The target is a MATH domain-containing protein from Caenorhabditis tropicalis.

Target sequence: MDKGEWKSSLMKYHFNIPLNVIIDHRNDHLDVWFYCKRNSSIPWSVQCAFQIQIVHPSGKTKSEEQEMVFKTPQGYCWYHFMKWEEMKKEYLVGDQLTVSVNVVINKITGICVNSCSTPYLVSWKKPKFFFLN

Starting nanobody, numbered sequentially along its chain: QVQLVESGGGLVQAGGSLRLSCTASGYTLSKFSMAWYRQAPGKERELVAAIQSNGSTNYADSVKGRFTISRDNTKNTVSLQMDSLKPEDTAVYYCNAPEVIFDDDDLYNFWGQGTQVTVSS

Modelled complex:
């Protein structure tokens, strides 16, 4: 039985595409998930490039990146992103972990506002966020 | 209820092969990430291999090139092919499946009971 479950930070982006970053404590490590929660019976897709950085107080980062095409509610996990004790000892400031998320949506189909026949390339910059546990 | 049942463990000589299987009920493996972990006596449980919802795979450095994780969506089964086995691969192997609960974004872990793999020298 896994013992170290931990609550995630939720971040949503616009265009009715609910994208989340989830940080989870498992087996003495921090696992990081990038998750698309969009659920629709009408066929859709989101081609998404994403980068997750955990930011040390010195400004250095530990970074991972991935690209996926989401067509259902699903996620990607970087298992063992960082040891939990390393994160607690070196990365927290006042019980806060700084996580930087870069997301580029390269292509959307089946998701539109009032004009549904025109799939277009959409790109936007990530917000920076802080996260408390 | 989600249940994970492992099979395929046993005793094998060094250099041999085993194939572990994990069959899920109450959980659709093709929608979610699945992983194999192992725990040797006196050691921490460690990740061995994972298969993502998009089909990409991840391996511990100690098993790369020797182990292969795969998924059969028609049987709702994830397998671990273990080749070129070494005595240090001796451990209890656990199948792990998270389930995402959308109402507060918690991940719940589901674990099988484990299957013993013993590699004799």
């Amino acid at each position: 039985m896994d013992k170290g479950e931990w609550k995630s930070s939720l971040m949503k982006y616009h265009f009715n595409i609910p994208l989340n970053v989830i940080i989870d404590h498992r087996n003495d490590h921090l696992d990081v998930w990038f998750y698309c929660k969009r659920n629709s019976s009408i066929p859709w897709s989101v081609q998404c490039a994403f980068q997750i950085q955990i930011v040390h107080p010195s400004g250095k980062t530990k970074s991972e990146e991935q690209e996926m095409v989401f067509k259902t509610p699903q996620g990607y996990c970087w298992y063992h992103f960082m040891k939990w004790e390393e994160m607690k000892k070196e990365y927290l400031v006042g019980d806060q972990l700084t996580v930087s998320v870069n997301v580029v949506i390269n292509k959307i189909t089946g998701i539109c506002v009032n004009s549904c026949s025109t799939p277009y390339l959409v790109s936007w910059k990530k917000p920076k966020f802080f996260f408390l546990n | 209820q989600v249940q994970l049942v492992e099979s395929g463990g046993g005793l094998v000589q060094a250099g041999g092969s085993l194939r572990l299987s994990c069959t899920a009920s109450g959980y659709t493996l093709s929608k979610f990430s699945m992983a194999w972990y192992r725990q040797a006596p006196g050691k921490e449980r460690e990740l061995v291999a994972a298969i993502q919802s998009n089909g990409s795979t991840n391996y511990a450095d100690s098993v790369k090139g020797r182990f292969t994780i795969s998924r059969d969506n028609t049987k709702n089964t994830v397998s671990l092919q273990m080749d070129s086995l070494k005595p240090e691969d001796t451990a209890v192997y656990y199948c792990n499946a998270p389930e995402v609960i959308f109402d507060d974004d918690d991940l719940y872990n589901f674990w099988g009971q484990g299957t013993q793999v013993t590699v004799s020298s």

Nothing here is measured; every structure and every effect on binding is a computed prediction.

The first round changes the binder's serine 56 to isoleucine and proline 98 to glutamine. Ser56, in CDR2, only grazes the target's Tyr76, while Pro98, in CDR3, rests on the target's Trp33. The pair is predicted to boost binding greatly, and this design becomes the template for further replacements. Ile56 lies against the target's Gln66 and Tyr76, and Gln98 hydrogen-bonds to its Trp33. Either the added nonpolar surface or the new polar bond could be responsible.

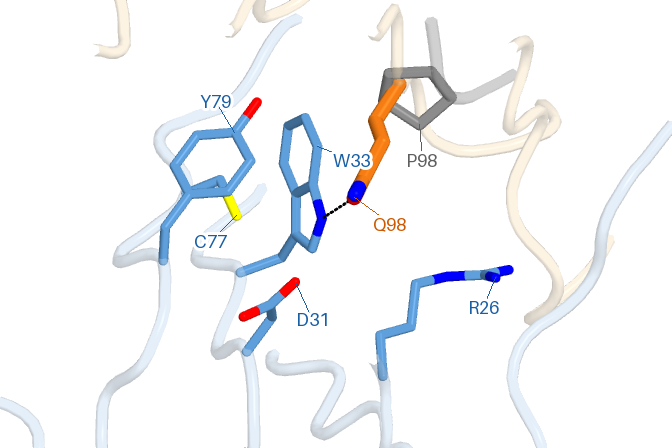
Proline 98 to glutamine near the target's Arg26, Trp33 and Tyr79, with the old side chain gray, the new one orange and target residues blue. The close-ups each come from a single predicted structure, whose polar contacts are dashed; the text follows the consensus of the predictions, so the two can differ.

Round two changes glutamine 52 to valine in CDR2. The glutamine leans on the target's Tyr76 and hydrogen-bonds to the backbone of its Cys77. Predicted binding is much weaker, and no reliable bound arrangement emerges. Valine's side chain cannot make that hydrogen bond, a plausible cause.

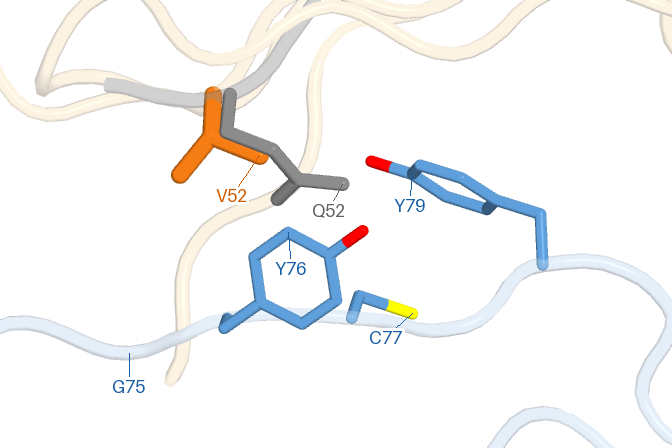
Glutamine 52 to valine, with the target's Gly75, Tyr76, Cys77 and Tyr79.

Next come isoleucine 56 to glycine and aspartate 106 to serine. Ile56 touches the target's Gln66 and Tyr76, while Asp106, in CDR3, forms a salt bridge with the target's Lys3 and contacts its Lys7. The design ranks far lower, and its placement on the target is uncertain. Losing either the nonpolar side chain or the charge could explain this.

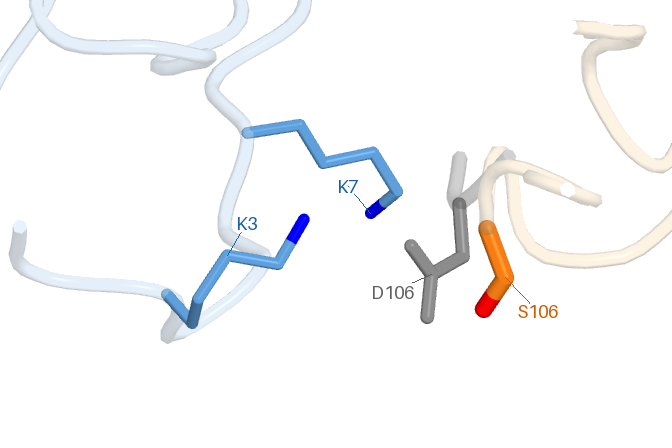
Aspartate 106 to serine beside the target's Lys3 and Lys7.

Round four takes phenylalanine 110 to tryptophan at the end of CDR3, where the ring meets the target's Met1. It underperforms badly in silico. Trp110 finds no lasting partner, and the neighboring Asn109 and Trp111 of the binder lose contacts with the target's Asp2. The larger ring may fit poorly and unsettle this edge of the interface.

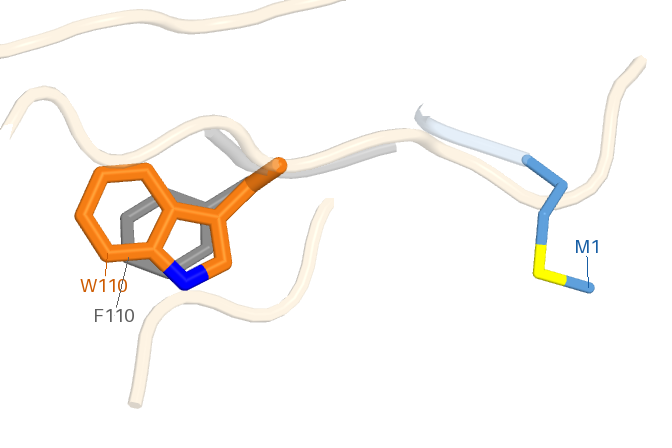
Phenylalanine 110 to tryptophan next to the target's Met1.

In round five, the replacement is valine 100 to serine. This CDR3 valine nestles among the target's Ile22, Trp33 and Tyr35. The serine version comes out far behind in the prediction. Ser100 still touches the target's Tyr35 and makes hydrogen bonds to it and to Lys37, but leaves Ile22 and Trp33. Those bonds apparently cannot make up for uncovering a hydrophobic patch.

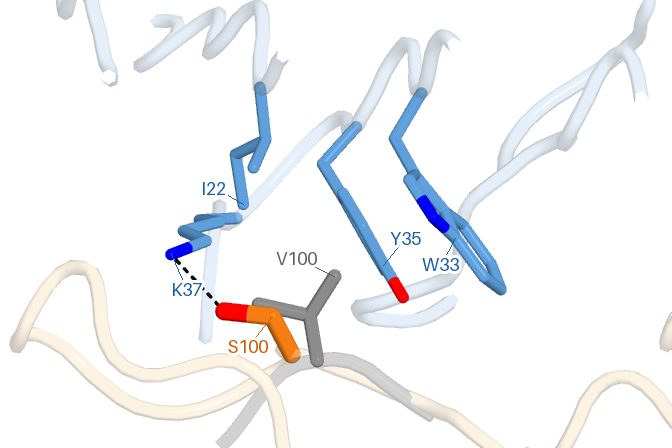
Valine 100 to serine among the target's Ile22, Trp33, Tyr35 and Lys37.

Round six pairs aspartate 106 to leucine with asparagine 109 to lysine, both in CDR3. Asp106 sits by the target's Lys3 and Lys7; Asn109 hydrogen-bonds to the target's Asp2 and touches its Arg26. The combination is predicted to diminish binding. Leu106 has no stable contact, and Lys109 gains a salt bridge to the target's Asp24 at the price of lying near the positive Arg26. That repulsion, or the lost acid at 106, may outweigh the gain.

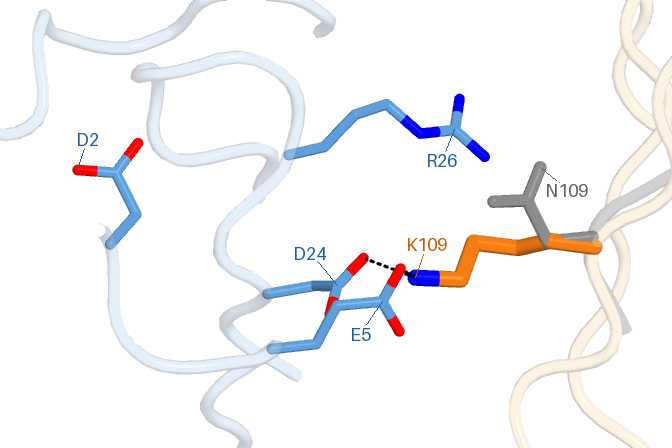
Asparagine 109 to lysine, with the target's Asp2, Asp24 and Arg26.

Round seven changes leucine 107 to isoleucine, at a CDR3 position resting against the target's Asp24 and Trp33. The design ranks higher and becomes the template. Ile107 keeps both contacts, and its backbone now hydrogen-bonds to the target's Arg26, although the binder's Gln98 loses its bond to Trp33. Isoleucine branches closer to the backbone, which may steady the loop while preserving its nonpolar bulk.

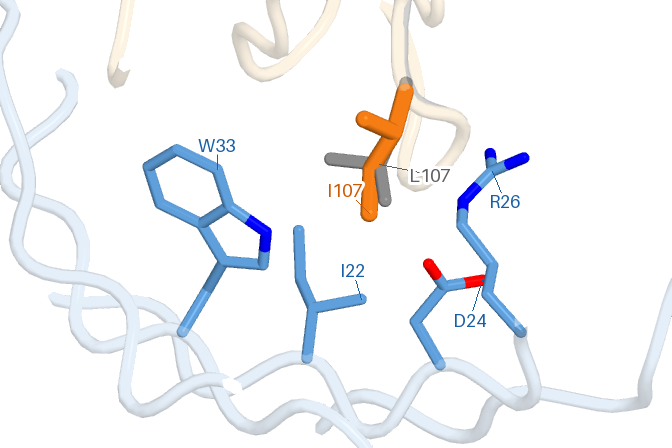
Leucine 107 to isoleucine near the target's Ile22, Asp24, Arg26 and Trp33.

Isoleucine 56 to threonine and glutamate 99 to glycine make up round eight. Ile56 spans the target's Gln66 and Tyr76, and Glu99, in CDR3, lies along the target's Tyr35 and hydrogen-bonds to it. Predicted binding is far weaker. Thr56 retains only Tyr76, Gly99 merely brushes the target's Trp33, and the binder's Val100 slips off that ring. Glycine may loosen CDR3, though the threonine could also contribute.

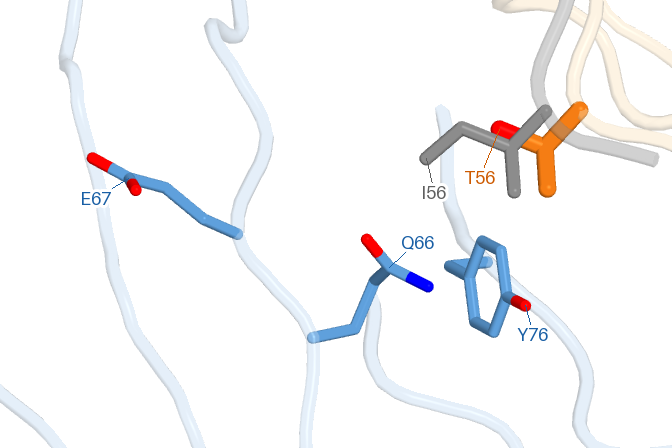
Isoleucine 56 to threonine beside the target's Gln66, Glu67 and Tyr76.

Round nine tries glutamine 52 to asparagine, shortening the amide side chain that meets the target's Tyr76 and Cys77 backbone. It comes out behind in the prediction. Asn52 keeps both interactions, while the binder's distant Asp104 loses a backbone hydrogen bond to the target's Lys37. The local contacts do not explain the result.

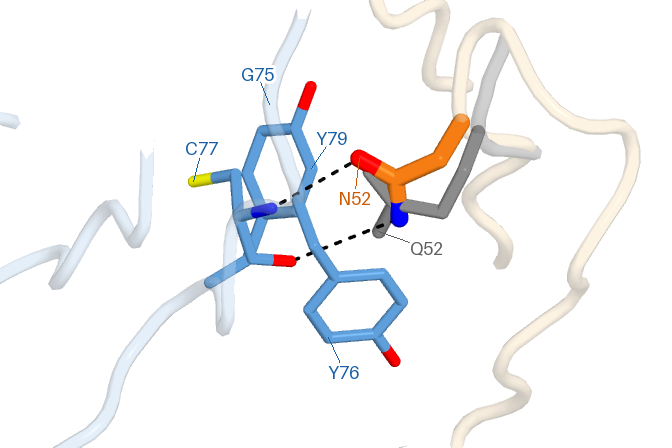
Glutamine 52 to asparagine, with the target's Gly75, Tyr76, Cys77 and Tyr79.

Round ten combines serine 33 to arginine with glutamate 99 to aspartate. The binder's Ser33, in CDR1, fits against the target's Trp33 and Tyr79 and hydrogen-bonds to the latter; Glu99 bonds to the target's Tyr35. The design ranks much lower, with no dependable model of the complex. Arginine may be too large for the space by those rings, or the shorter acid may fall short of its partner.

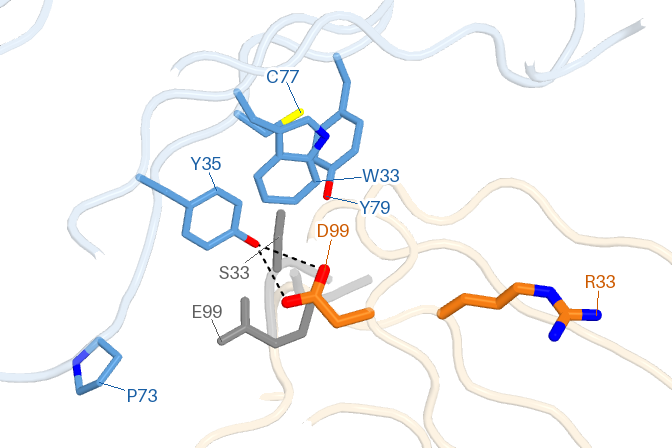
Serine 33 to arginine and glutamate 99 to aspartate, with the target's Trp33, Tyr35 and Tyr79.

In round eleven, CDR3 receives aspartate 104 to glutamate and isoleucine 107 to proline. The backbones at these positions hydrogen-bond to the target's Lys37 and Arg26, respectively, and Ile107 also touches its Asp24 and Trp33. The pair is predicted to diminish binding sharply, and no convincing complex forms. Proline restricts the backbone and lacks an amide hydrogen, so it could distort the loop, but its effect is not tested alone.

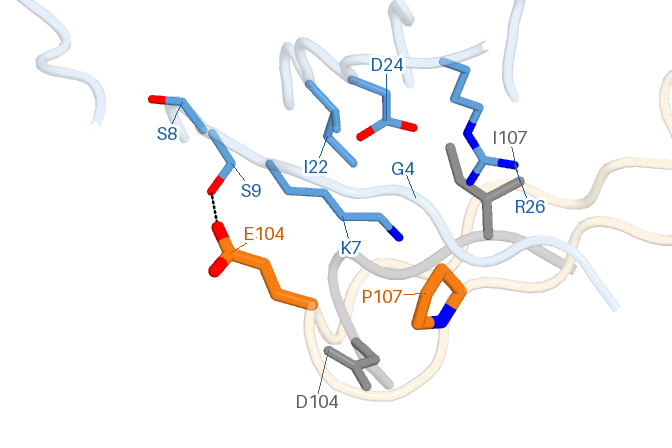
Aspartate 104 to glutamate and isoleucine 107 to proline near the target's Lys7, Ile22, Asp24 and Arg26.

Round twelve brings aspartate 105 to glutamate and asparagine 109 to threonine. Asp105, in CDR3, forms a salt bridge with the target's Lys37, and Asn109 rests against its Arg26. This design underperforms in silico. Glu105 trades the salt bridge for a backbone hydrogen bond to the target's Lys7, while Thr109 keeps Arg26 and adds the target's Asp2. The binder's Glu99 also leaves the target's Tyr35, so a shifted loop may be the cost.

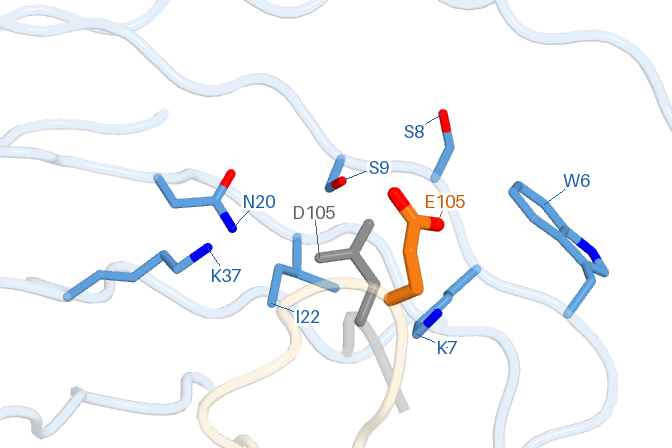
Aspartate 105 to glutamate, with the target's Lys7, Ser9, Asn20 and Lys37.

Round thirteen joins serine 33 to arginine with alanine 35 to valine. Both small CDR1 residues lie against the target's Tyr79, and the serine also meets its Trp33. Predicted binding is much weaker, and the binder finds no trustworthy position. Both designs carrying Arg33 behave this way, which suggests crowding, although each includes another replacement.

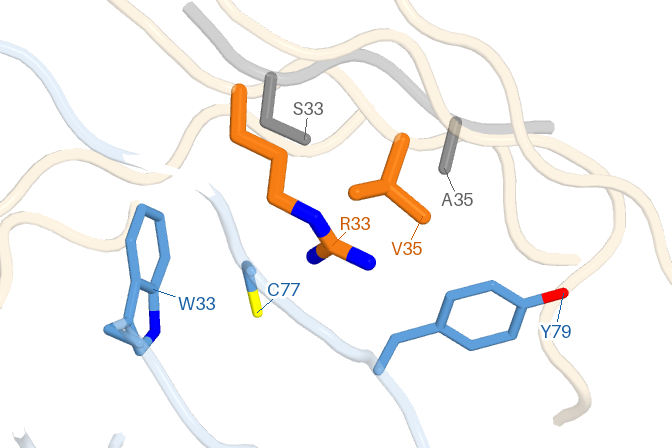
Serine 33 to arginine and alanine 35 to valine beside the target's Trp33, Cys77 and Tyr79.

Round fourteen changes alanine 50 to tyrosine, at a CDR2 position that also touches the target's Tyr79. The design ranks lower. Tyr50 maintains that contact and the binder's framework picks up the target's Asn27 and His80, but the binder's Ser33 parts from the target's Trp33. The added ring may tilt the binder away from its close fit.

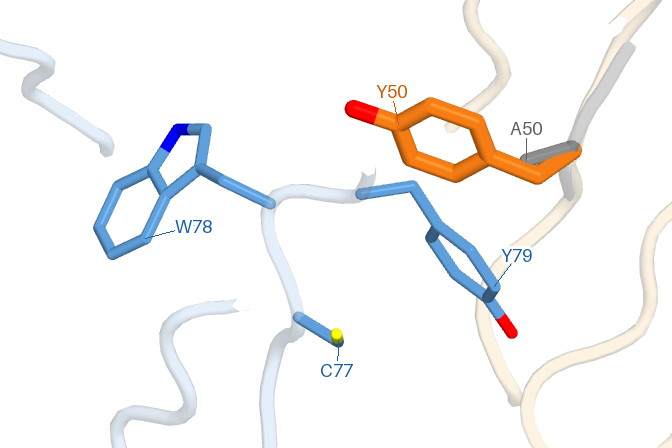
Alanine 50 to tyrosine near the target's Cys77, Trp78 and Tyr79.

In round fifteen, CDR2 takes isoleucine 56 to tryptophan and asparagine 58 to methionine. Ile56 contacts the target's Gln66 and Tyr76, and Asn58 hydrogen-bonds to that tyrosine. The design comes out far behind in the prediction. Trp56 extends its reach to the target's Glu67, while Met58 gives up the hydrogen bond and settles against the target's Tyr79. Extra nonpolar bulk seems a poor exchange on this partly polar surface.

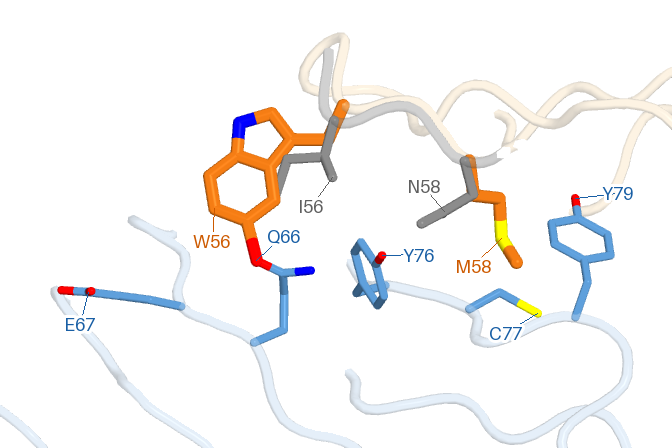
Isoleucine 56 to tryptophan and asparagine 58 to methionine, with the target's Gln66, Glu67, Tyr76 and Tyr79.

Round sixteen makes methionine 34 to tryptophan and aspartate 105 to tyrosine. Met34, in CDR1, hardly reaches the target's Tyr79, while Asp105 pairs with its Lys37. The result underperforms by a wide margin in silico. Trp34 remains marginal, Tyr105 swaps the salt bridge for contact with the target's Met11, and the binder's Ser33 loses contacts with the target's Trp33 and Tyr79. Position 34 usually faces a nanobody's core, so strain in CDR1 may add to the loss of charge.

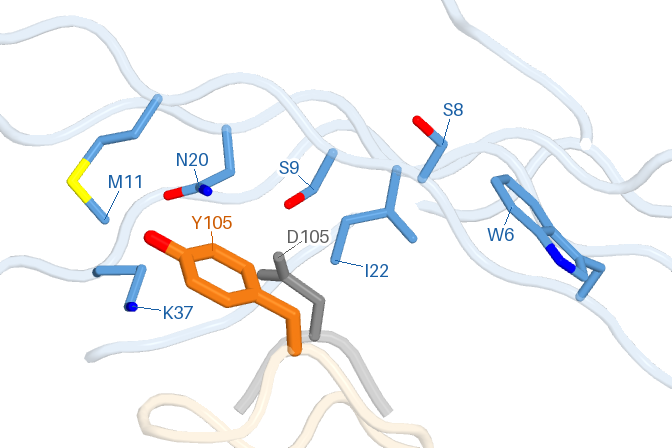
Aspartate 105 to tyrosine near the target's Met11, Asn20, Ile22 and Lys37.

Round seventeen combines glutamine 52 to asparagine with isoleucine 56 to serine. Both old residues touch the target's Tyr76, with Gln52 also bonding to its Cys77 backbone and Ile56 meeting its Gln66. This design outperforms the template in silico and takes its place. Asn52 preserves the glutamine's interactions, and Ser56 now hydrogen-bonds to the target's Gln66 and Tyr76. Since Asn52 ranks lower when paired with Ile56, serine is the better partner for it. Perhaps the shorter amide lets CDR2 sit close enough for the hydroxyl to reach.

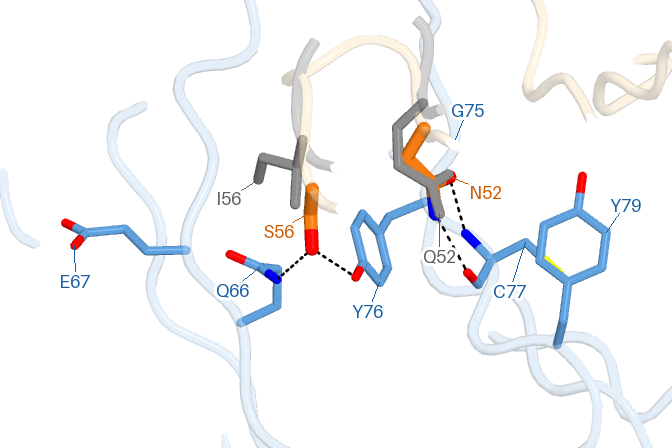
Glutamine 52 to asparagine and isoleucine 56 to serine, with the target's Gln66, Tyr76 and Cys77.

That design is the best overall, ranking far higher than the start with a confidently predicted interface. It carries Asn52, Gln98 and Ile107, while position 56 is back to its original serine.

Final sequence: QVQLVESGGGLVQAGGSLRLSCTASGYTLSKFSMAWYRQAPGKERELVAAINSNGSTNYADSVKGRFTISRDNTKNTVSLQMDSLKPEDTAVYYCNAQEVIFDDDDIYNFWGQGTQVTVSS

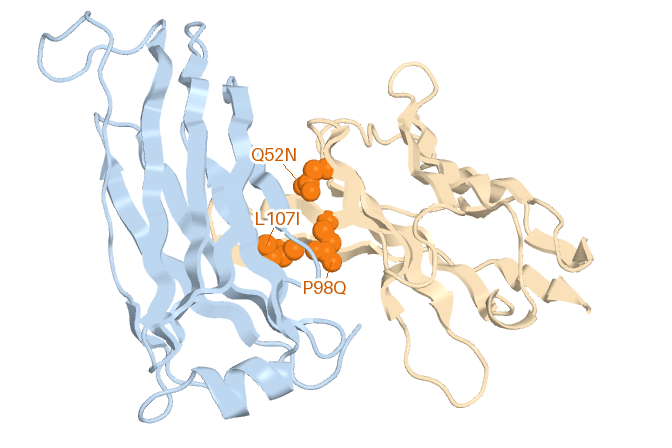
The whole final complex, with the target pale blue, the binder pale orange and side chains that differ from the start as orange spheres.

The predictions favor a binder that fits closely around the target's aromatic residues Trp33, Tyr35, Tyr76 and Tyr79. Facing Tyr79, they favor small side chains at binder positions 33, 35 and 50. Over Trp33 and Tyr35, they favor compact hydrophobic groups, valine at 100 and isoleucine at 107, accompanied by glutamine at 98. Along the target's Tyr76 and Cys77, the preferred arrangement is polar: an amide at binder position 52 to reach the backbone, serine at 56 when that amide is asparagine, and asparagine at 58.

The higher-ranking designs also keep the binder's Glu99 and Phe110, along with Asp105 and Asp106, which end up paired with the target's Lys37 and Lys7. The evidence for those acids comes only from double replacements, so it is less direct. The predictions discourage adding bulk near the target's Tyr79, removing the amide at binder position 52, making position 100 polar and enlarging the ring at 110. More tentatively, they argue against glycine or proline at the CDR3 positions tried, and against a positive charge beside the target's Arg26.